Designing a minibinder against a ribonuclease P protein

A proline among helical alanines is the landmark of this site on the ribonuclease P protein component from Betaproteobacteria. In bacteria, this protein helps a catalytic RNA trim precursor tRNAs. The binder is an 80-residue helical miniprotein. Every structure and every effect on binding described here is a computed prediction, and none has been measured.

Target sequence: MTSLTPARIRGSAHYRLRGTGAFEAVFRAGRRIDGRFLQLVAAPALRSPGRVGYVIGGKAIPRAVDRNRLRRRLRETLRAARPAIAIYDVIVRVKGAVATGEIHAAAAEGPVLVEKLLAARIP

Starting binder: SSYAWLAAILRLDLDADQYLTVAFGYIDMMAEELARDNSPETRARVERIFRVLYDRAPPEVKPRIQRKFDRLMRRFPPAQ

Each candidate makes one or two swaps in the binder and is compared with the running best, which at first is the starting design. Swaps carry forward only when their candidate takes over that role.

1. The first candidate pairs Ala8→Val, in the binder's first helix, with Leu12→Phe, in the following loop. Ala8 grazes target Leu118, while Leu12 brushes target Ile87, Tyr88, Leu118 and Ala120. Predicted binding with the pair worsens. Val8 remains marginal, but Phe12 settles against target Ile87, Leu118, Ala119, Ala120 and Ile122. The added contact does not explain the loss, and either swap could be responsible.

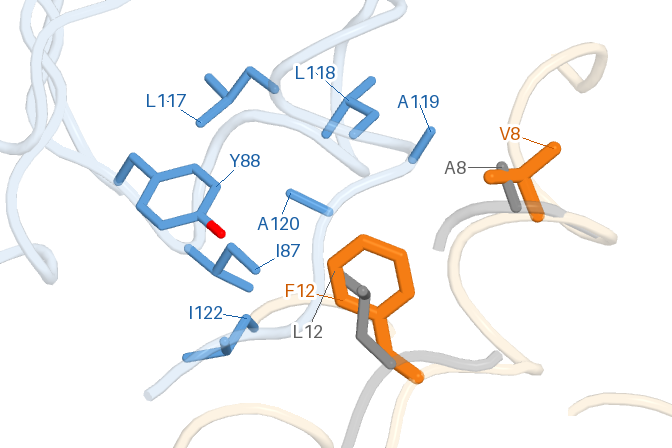
Ala8→Val and Leu12→Phe near target Ile87, Leu118 and Ala120, with old side chains gray, new ones orange and target residues blue. These views use one predicted model apiece and draw its polar contacts as dashes; the description keeps to bonds found in a majority of the models.

2. Ile9→Arg comes with Leu12→Met. Ile9, in the first helix, rests on target Ala84 and Ile87, beside the light contacts of Leu12. The mutant is expected to bind the target less avidly than the running best. It has no reliable placement, so its contacts cannot be read. A charged arginine plausibly suits that nonpolar patch poorly, though the pairing leaves this unproven.

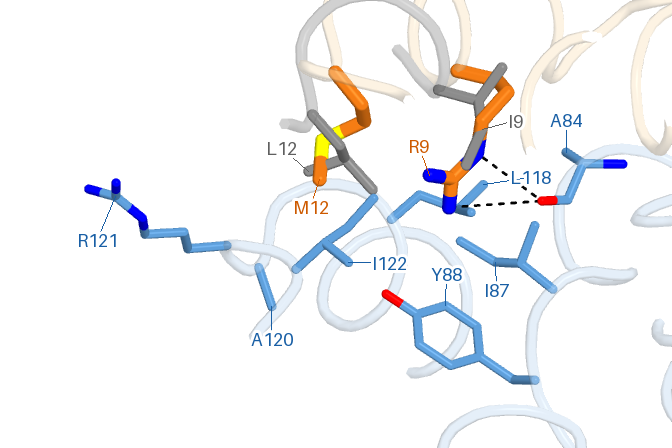
Ile9→Arg and Leu12→Met with target Ala84, Ile87 and Leu118.

3. Thr21→Gln and Tyr26→Met both alter the second helix. Thr21 hydrogen-bonds to target Ser48 and lies against target Pro49 and Ala86, while Tyr26 covers target Pro83. Carrying both, the binder is predicted to be severely impaired relative to the running best. No dependable bound arrangement emerges. Glutamine may reach too far to keep the hydrogen bond, and methionine offers the proline no flat ring.

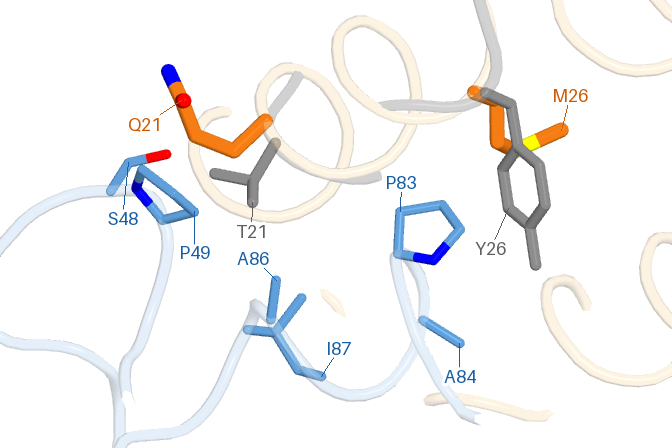
Thr21→Gln and Tyr26→Met, laid onto the earlier design's pose, with target Ser48, Pro49, Pro83 and Ala86.

4. Leu12→Met is now paired with Lys68→Arg. Leu12 skims target Ile87, Tyr88, Leu118 and Ala120, whereas Lys68, in the fourth helix, has no lasting contact with the target. Computed binding improves, and this becomes the running best, with both swaps carried forward. Met12 skims the same residues and Arg68 stays out of contact, so the contacts neither explain the gain nor assign it. Methionine's presence here does strengthen the suspicion against Arg9 in candidate 2.

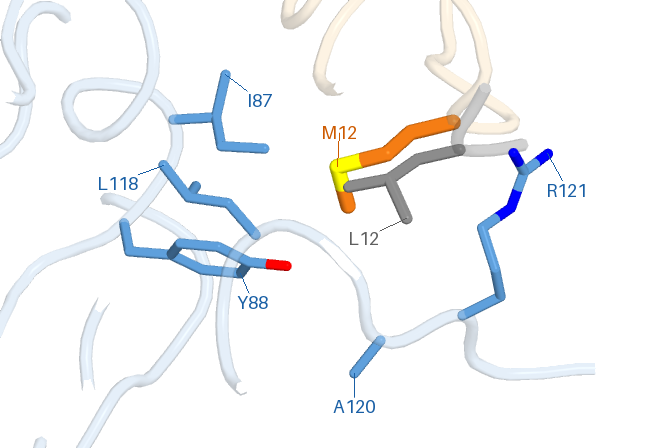
Leu12→Met with target Ile87, Tyr88, Leu118 and Ala120.

5. Tyr26→Phe removes just the hydroxyl from the second-helix ring that covers target Pro83. The mutant is predicted to bind far less avidly than the running best. Although the ring survives, the binder cannot be positioned with confidence. The hydroxyl seems to matter, yet Tyr26 shows no hydrogen bond to the target, so the contacts leave the reason open.

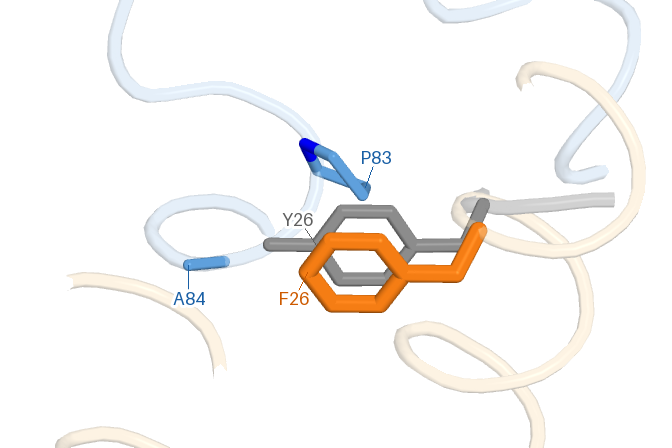
Tyr26→Phe with target Pro83 and Ala84.

6. Ser2→Tyr, in the binder's N-terminal loop, accompanies Ile9→Met. Ser2 lightly meets target Ala80 and Arg82, and Ile9 sits on target Ala84 and Ile87. With these swaps, the modelled binder is greatly impaired beside the running best. The binder shifts: Tyr2 finds no stable partner, Met9 keeps only target Ala84, and Thr21 leaves target Pro49 and Ala86. Binder Asp13 gains a salt bridge to target Arg121, and binder Val22 reaches target Pro83, but these apparently cannot make up for the disturbed packing.

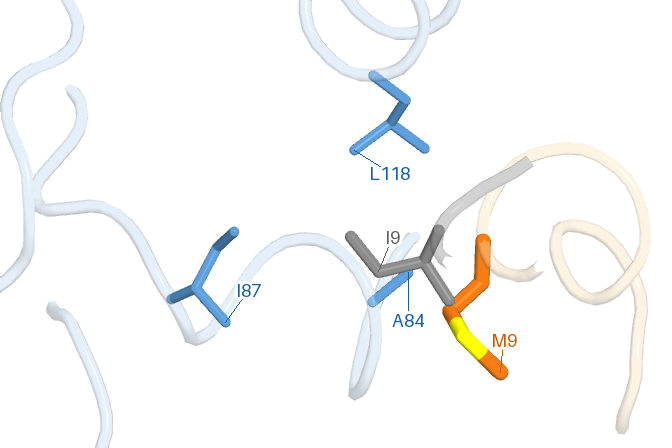
Ile9→Met with target Ala84, Ile87 and Leu118.

7. Met12→Gly removes the loop side chain that brushes target Ile87, Tyr88, Leu118 and Ala120. Binding with glycine worsens in the prediction. Gly12 stays faintly in touch with target Leu118 and Ala120 only. Binder Ala8 now presses on target Leu118, binder Arg11 forms a salt bridge with target Glu115, and Thr21 trades target Pro49 for Ile87. Even light nonpolar cover may be useful here, or glycine may loosen the loop.

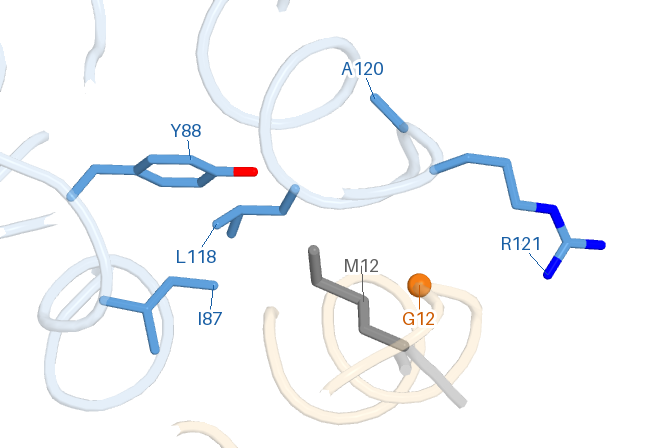
Met12→Gly with target Ile87, Tyr88, Leu118 and Ala120.

8. Asp13→Trp changes the next loop residue, which has no persistent target contact in the running best. The mutant is expected to bind much less avidly. No trustworthy complex is found, and no lost contact accounts for that. Perhaps the bulky ring crowds the interface edge, or aspartate helps shape the loop.

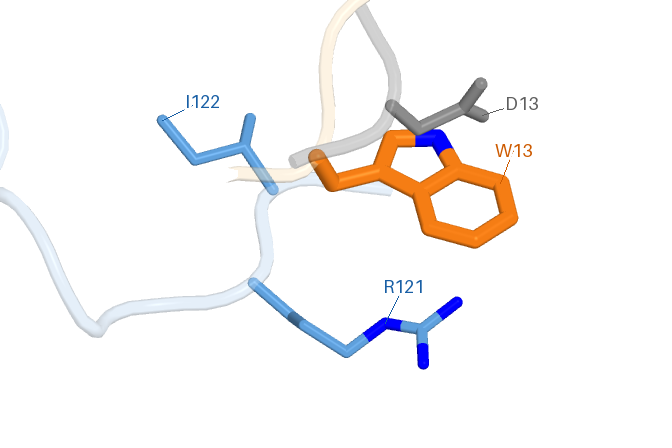
Asp13→Trp with target Arg121 and Ile122.

9. Asp28→Glu lengthens an acidic side chain in the second helix. Asp28 touches target Ala7 in the starting design but has no steady partner in the running best. Carrying glutamate, the binder is essentially unchanged in predicted binding, and the swap is not kept. Glu28 also lacks a partner, so retaining the charge at a peripheral position probably disturbs little.

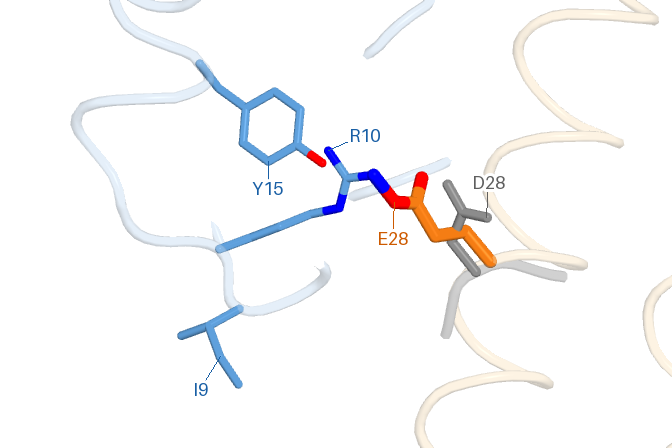
Asp28→Glu with target Ile9, Arg10 and Tyr15.

10. Ile9→Asp and Arg11→Gln both fall in the first helix. Ile9 leans on target Ala84 and Ile87, while Arg11 makes no regular target contact. Modelled binding worsens sharply, and the binder's position becomes uncertain. Burying a carboxylate against nonpolar side chains is costly, which makes Asp9 the likelier cause, although Gln11 may contribute.

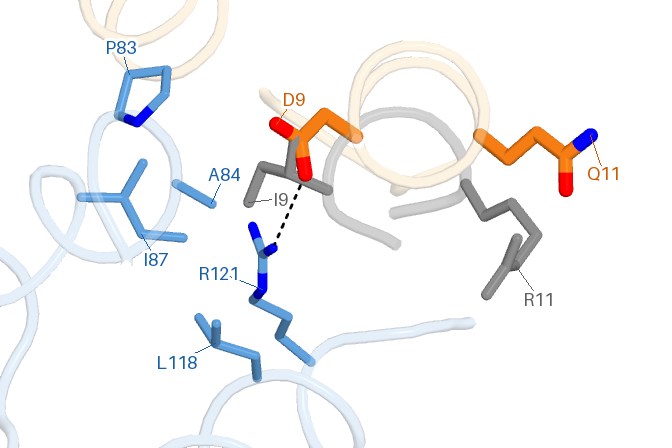
Ile9→Asp and Arg11→Gln with target Ala84, Ile87, Leu118 and Arg121.

11. Ile9→Leu is combined with Glu32→His. Ile9 contacts target Ala84 and Ile87, and Glu32, in the second helix, holds no target residue. This mutant is predicted to bind far less avidly than the running best. It yields no credible docking. Leucine is as nonpolar as isoleucine but branches farther from the backbone, so shape may matter at position 9. The change at 32 could also be the cause.

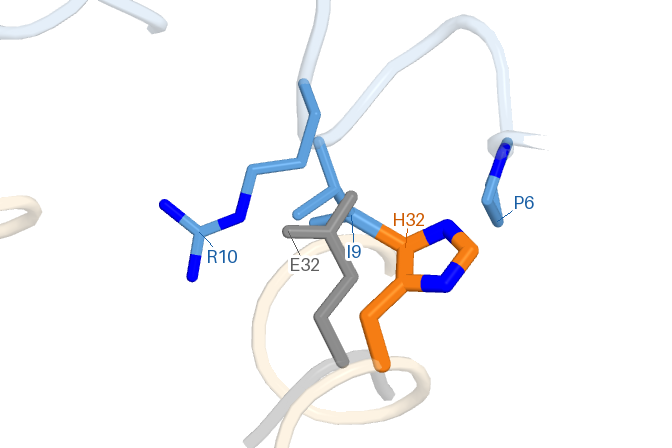
Glu32→His with target Pro6, Ile9 and Arg10.

12. Trp5→Val shrinks a residue near the binder's N-terminus whose ring spreads over target Ala81, Val114, Glu115 and Leu118. Carrying valine, the binder is heavily impaired in computed binding relative to the running best. The complex has no well-defined arrangement. A short, branched side chain probably cannot span this surface as a flat ring does.

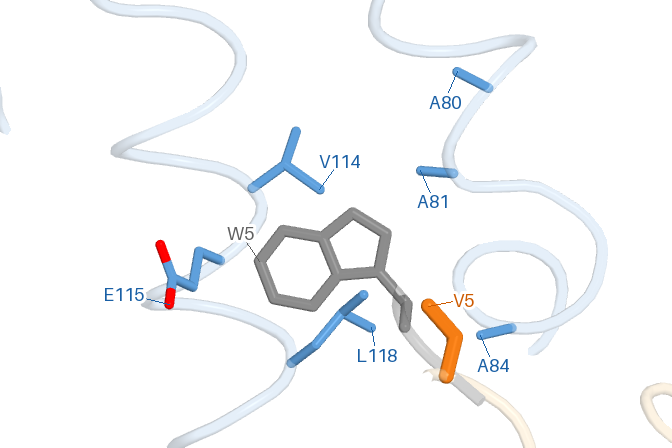
Trp5→Val with target Ala81, Val114, Glu115 and Leu118.

13. Gln18→Arg and Glu32→Val lie toward opposite ends of the second helix. Gln18 rests against target Ile87, and Glu32 has no stable partner. Predicted binding with the pair worsens. Arg18 only grazes target Pro44 and Ile87, while Val32 meets the target's own Ile9. Binder Leu14 gains target Ile87, and Thr21 loses target Ala86. Looser packing around positions 18 and 21 may outweigh the additions, but the swaps cannot be separated.

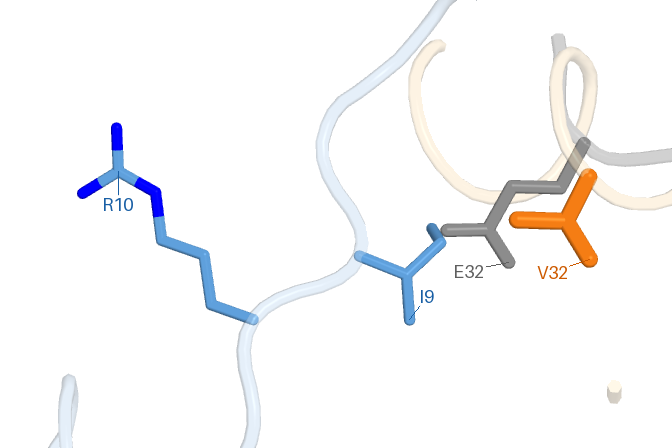
Glu32→Val with target Ile9 and Arg10.

14. Gly25→Met adds a side chain where the second helix passes close to target Pro83, just touching it. The mutant is expected to bind much less avidly than the running best. No convincing placement remains. Glycine probably leaves room for the proline, and methionine would hold the two surfaces apart.

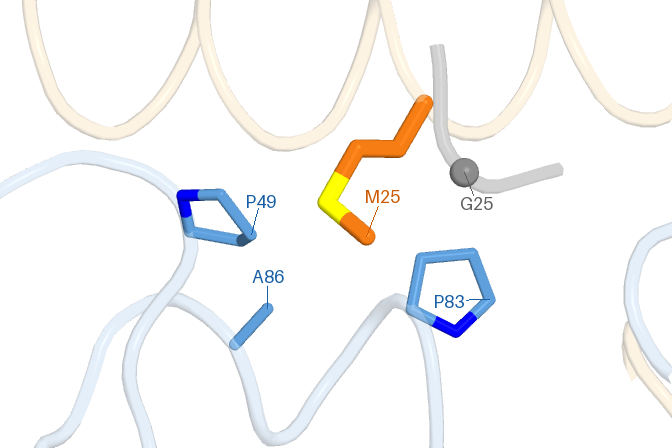
Gly25→Met with target Pro49, Pro83 and Ala86.

15. Gln18→His and Glu32→Ser alter the second-helix residue lying on target Ile87 and one with no fixed partner. Carrying them, the binder is predicted to be strongly impaired against the running best. Its orientation on the target is unresolved. Histidine may fit Ile87 less well than flexible glutamine. Alternatively, since every candidate replacing Glu32 has lost ground, that glutamate may help indirectly, perhaps by stabilizing its helix.

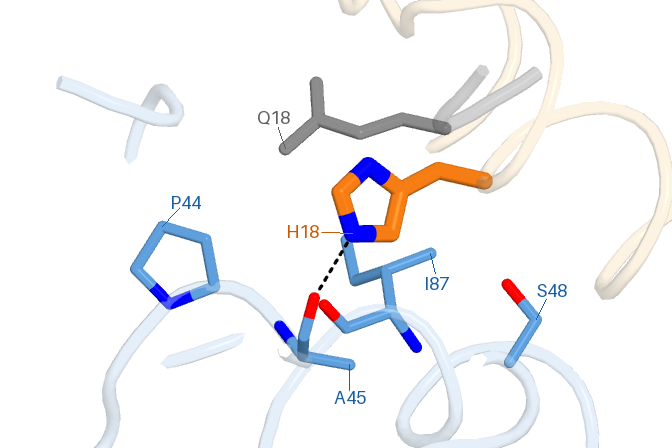
Gln18→His with target Pro44, Ala45, Ser48 and Ile87.

16. Ile9→Trp joins Thr21→Val, changing both of the first two helices. Ile9 lies on target Ala84 and Ile87, while Thr21 hydrogen-bonds to target Ser48 and nestles against target Pro49 and Ala86. Computed binding worsens greatly, leaving no reliable complex to inspect. Valine mimics threonine's shape but lacks its hydroxyl, and tryptophan may overfill position 9. Either could suffice.

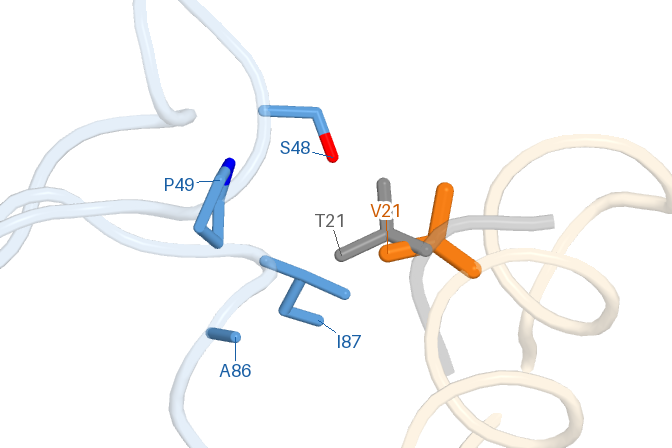
Thr21→Val with target Ser48, Pro49, Ala86 and Ile87.

17. Trp5→His replaces the ring near the N-terminus that covers target Ala81, Val114, Glu115 and Leu118. The mutant is predicted to bind far more avidly, and it becomes the running best. His5 keeps target Ala81 and Leu118 but gives up the others. Binder Ser1 now makes a backbone-to-backbone hydrogen bond with target Arg79, and binder Ser2 makes another with target Arg82, while also bonding to the backbone of target Ala80. The smaller ring probably lets the terminus settle onto the target while preserving flat packing that valine cannot supply.

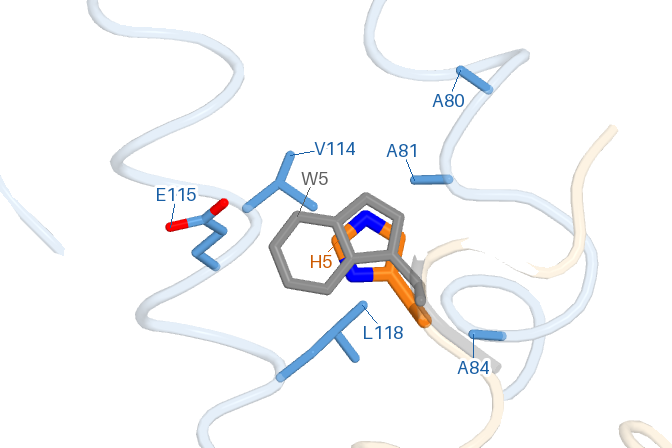
Trp5→His with target Ala80, Ala81, Val114, Glu115 and Leu118.

Candidate 17 is the best design overall. It carries Trp5→His, Leu12→Met and Lys68→Arg, has a confidently modelled interface, and is predicted to bind far better than the starting design.

Final binder: SSYAHLAAILRMDLDADQYLTVAFGYIDMMAEELARDNSPETRARVERIFRVLYDRAPPEVKPRIQRRFDRLMRRFPPAQ

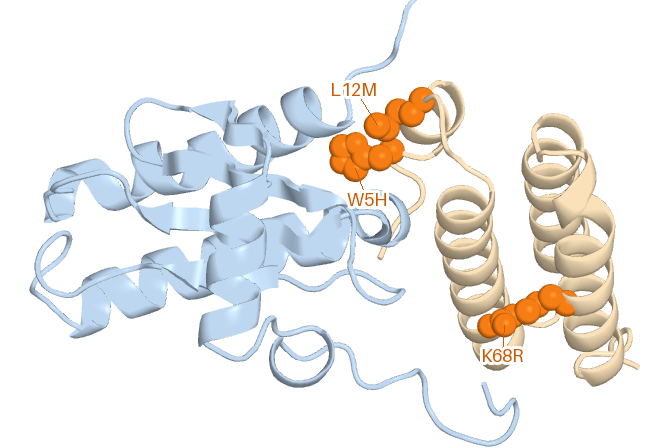
The whole final complex, with the target pale blue, the binder pale orange and side chains that differ from the start as orange spheres.

The predictions favor a binder that fits closely over the target's nonpolar patch and secures its edges with hydrogen bonds. At one edge, they favor a compact ring, histidine, at binder position 5 against target Ala81 and Leu118, with Ser1 and Ser2 bonded to the backbone of target Arg79, Ala80 and Arg82. At the other, Thr21 offers target Ser48 a hydroxyl and packs against target Pro49 and Ala86.

Between them, the favored design keeps tyrosine at 26 over target Pro83 and glycine at 25 beside it. Target Ile87 is surrounded by the binder's branched Ile9, which also covers target Ala84, and its flexible Met12 and Gln18. Binder Arg11 rests on target Ala120. The preferences at 9, 18 and 21 are less certain, because those positions change only in pairs, and any benefit of Arg68 cannot be separated from that of Met12.

The predictions argue against valine at 5, glycine at 12, bulk at 13 or 25, and loss of the hydroxyl at 26, and more tentatively against charge at 9. They also caution against adding contact for its own sake: several candidates gain contacts and still fare worse, while the largest predicted gain comes from making a side chain smaller.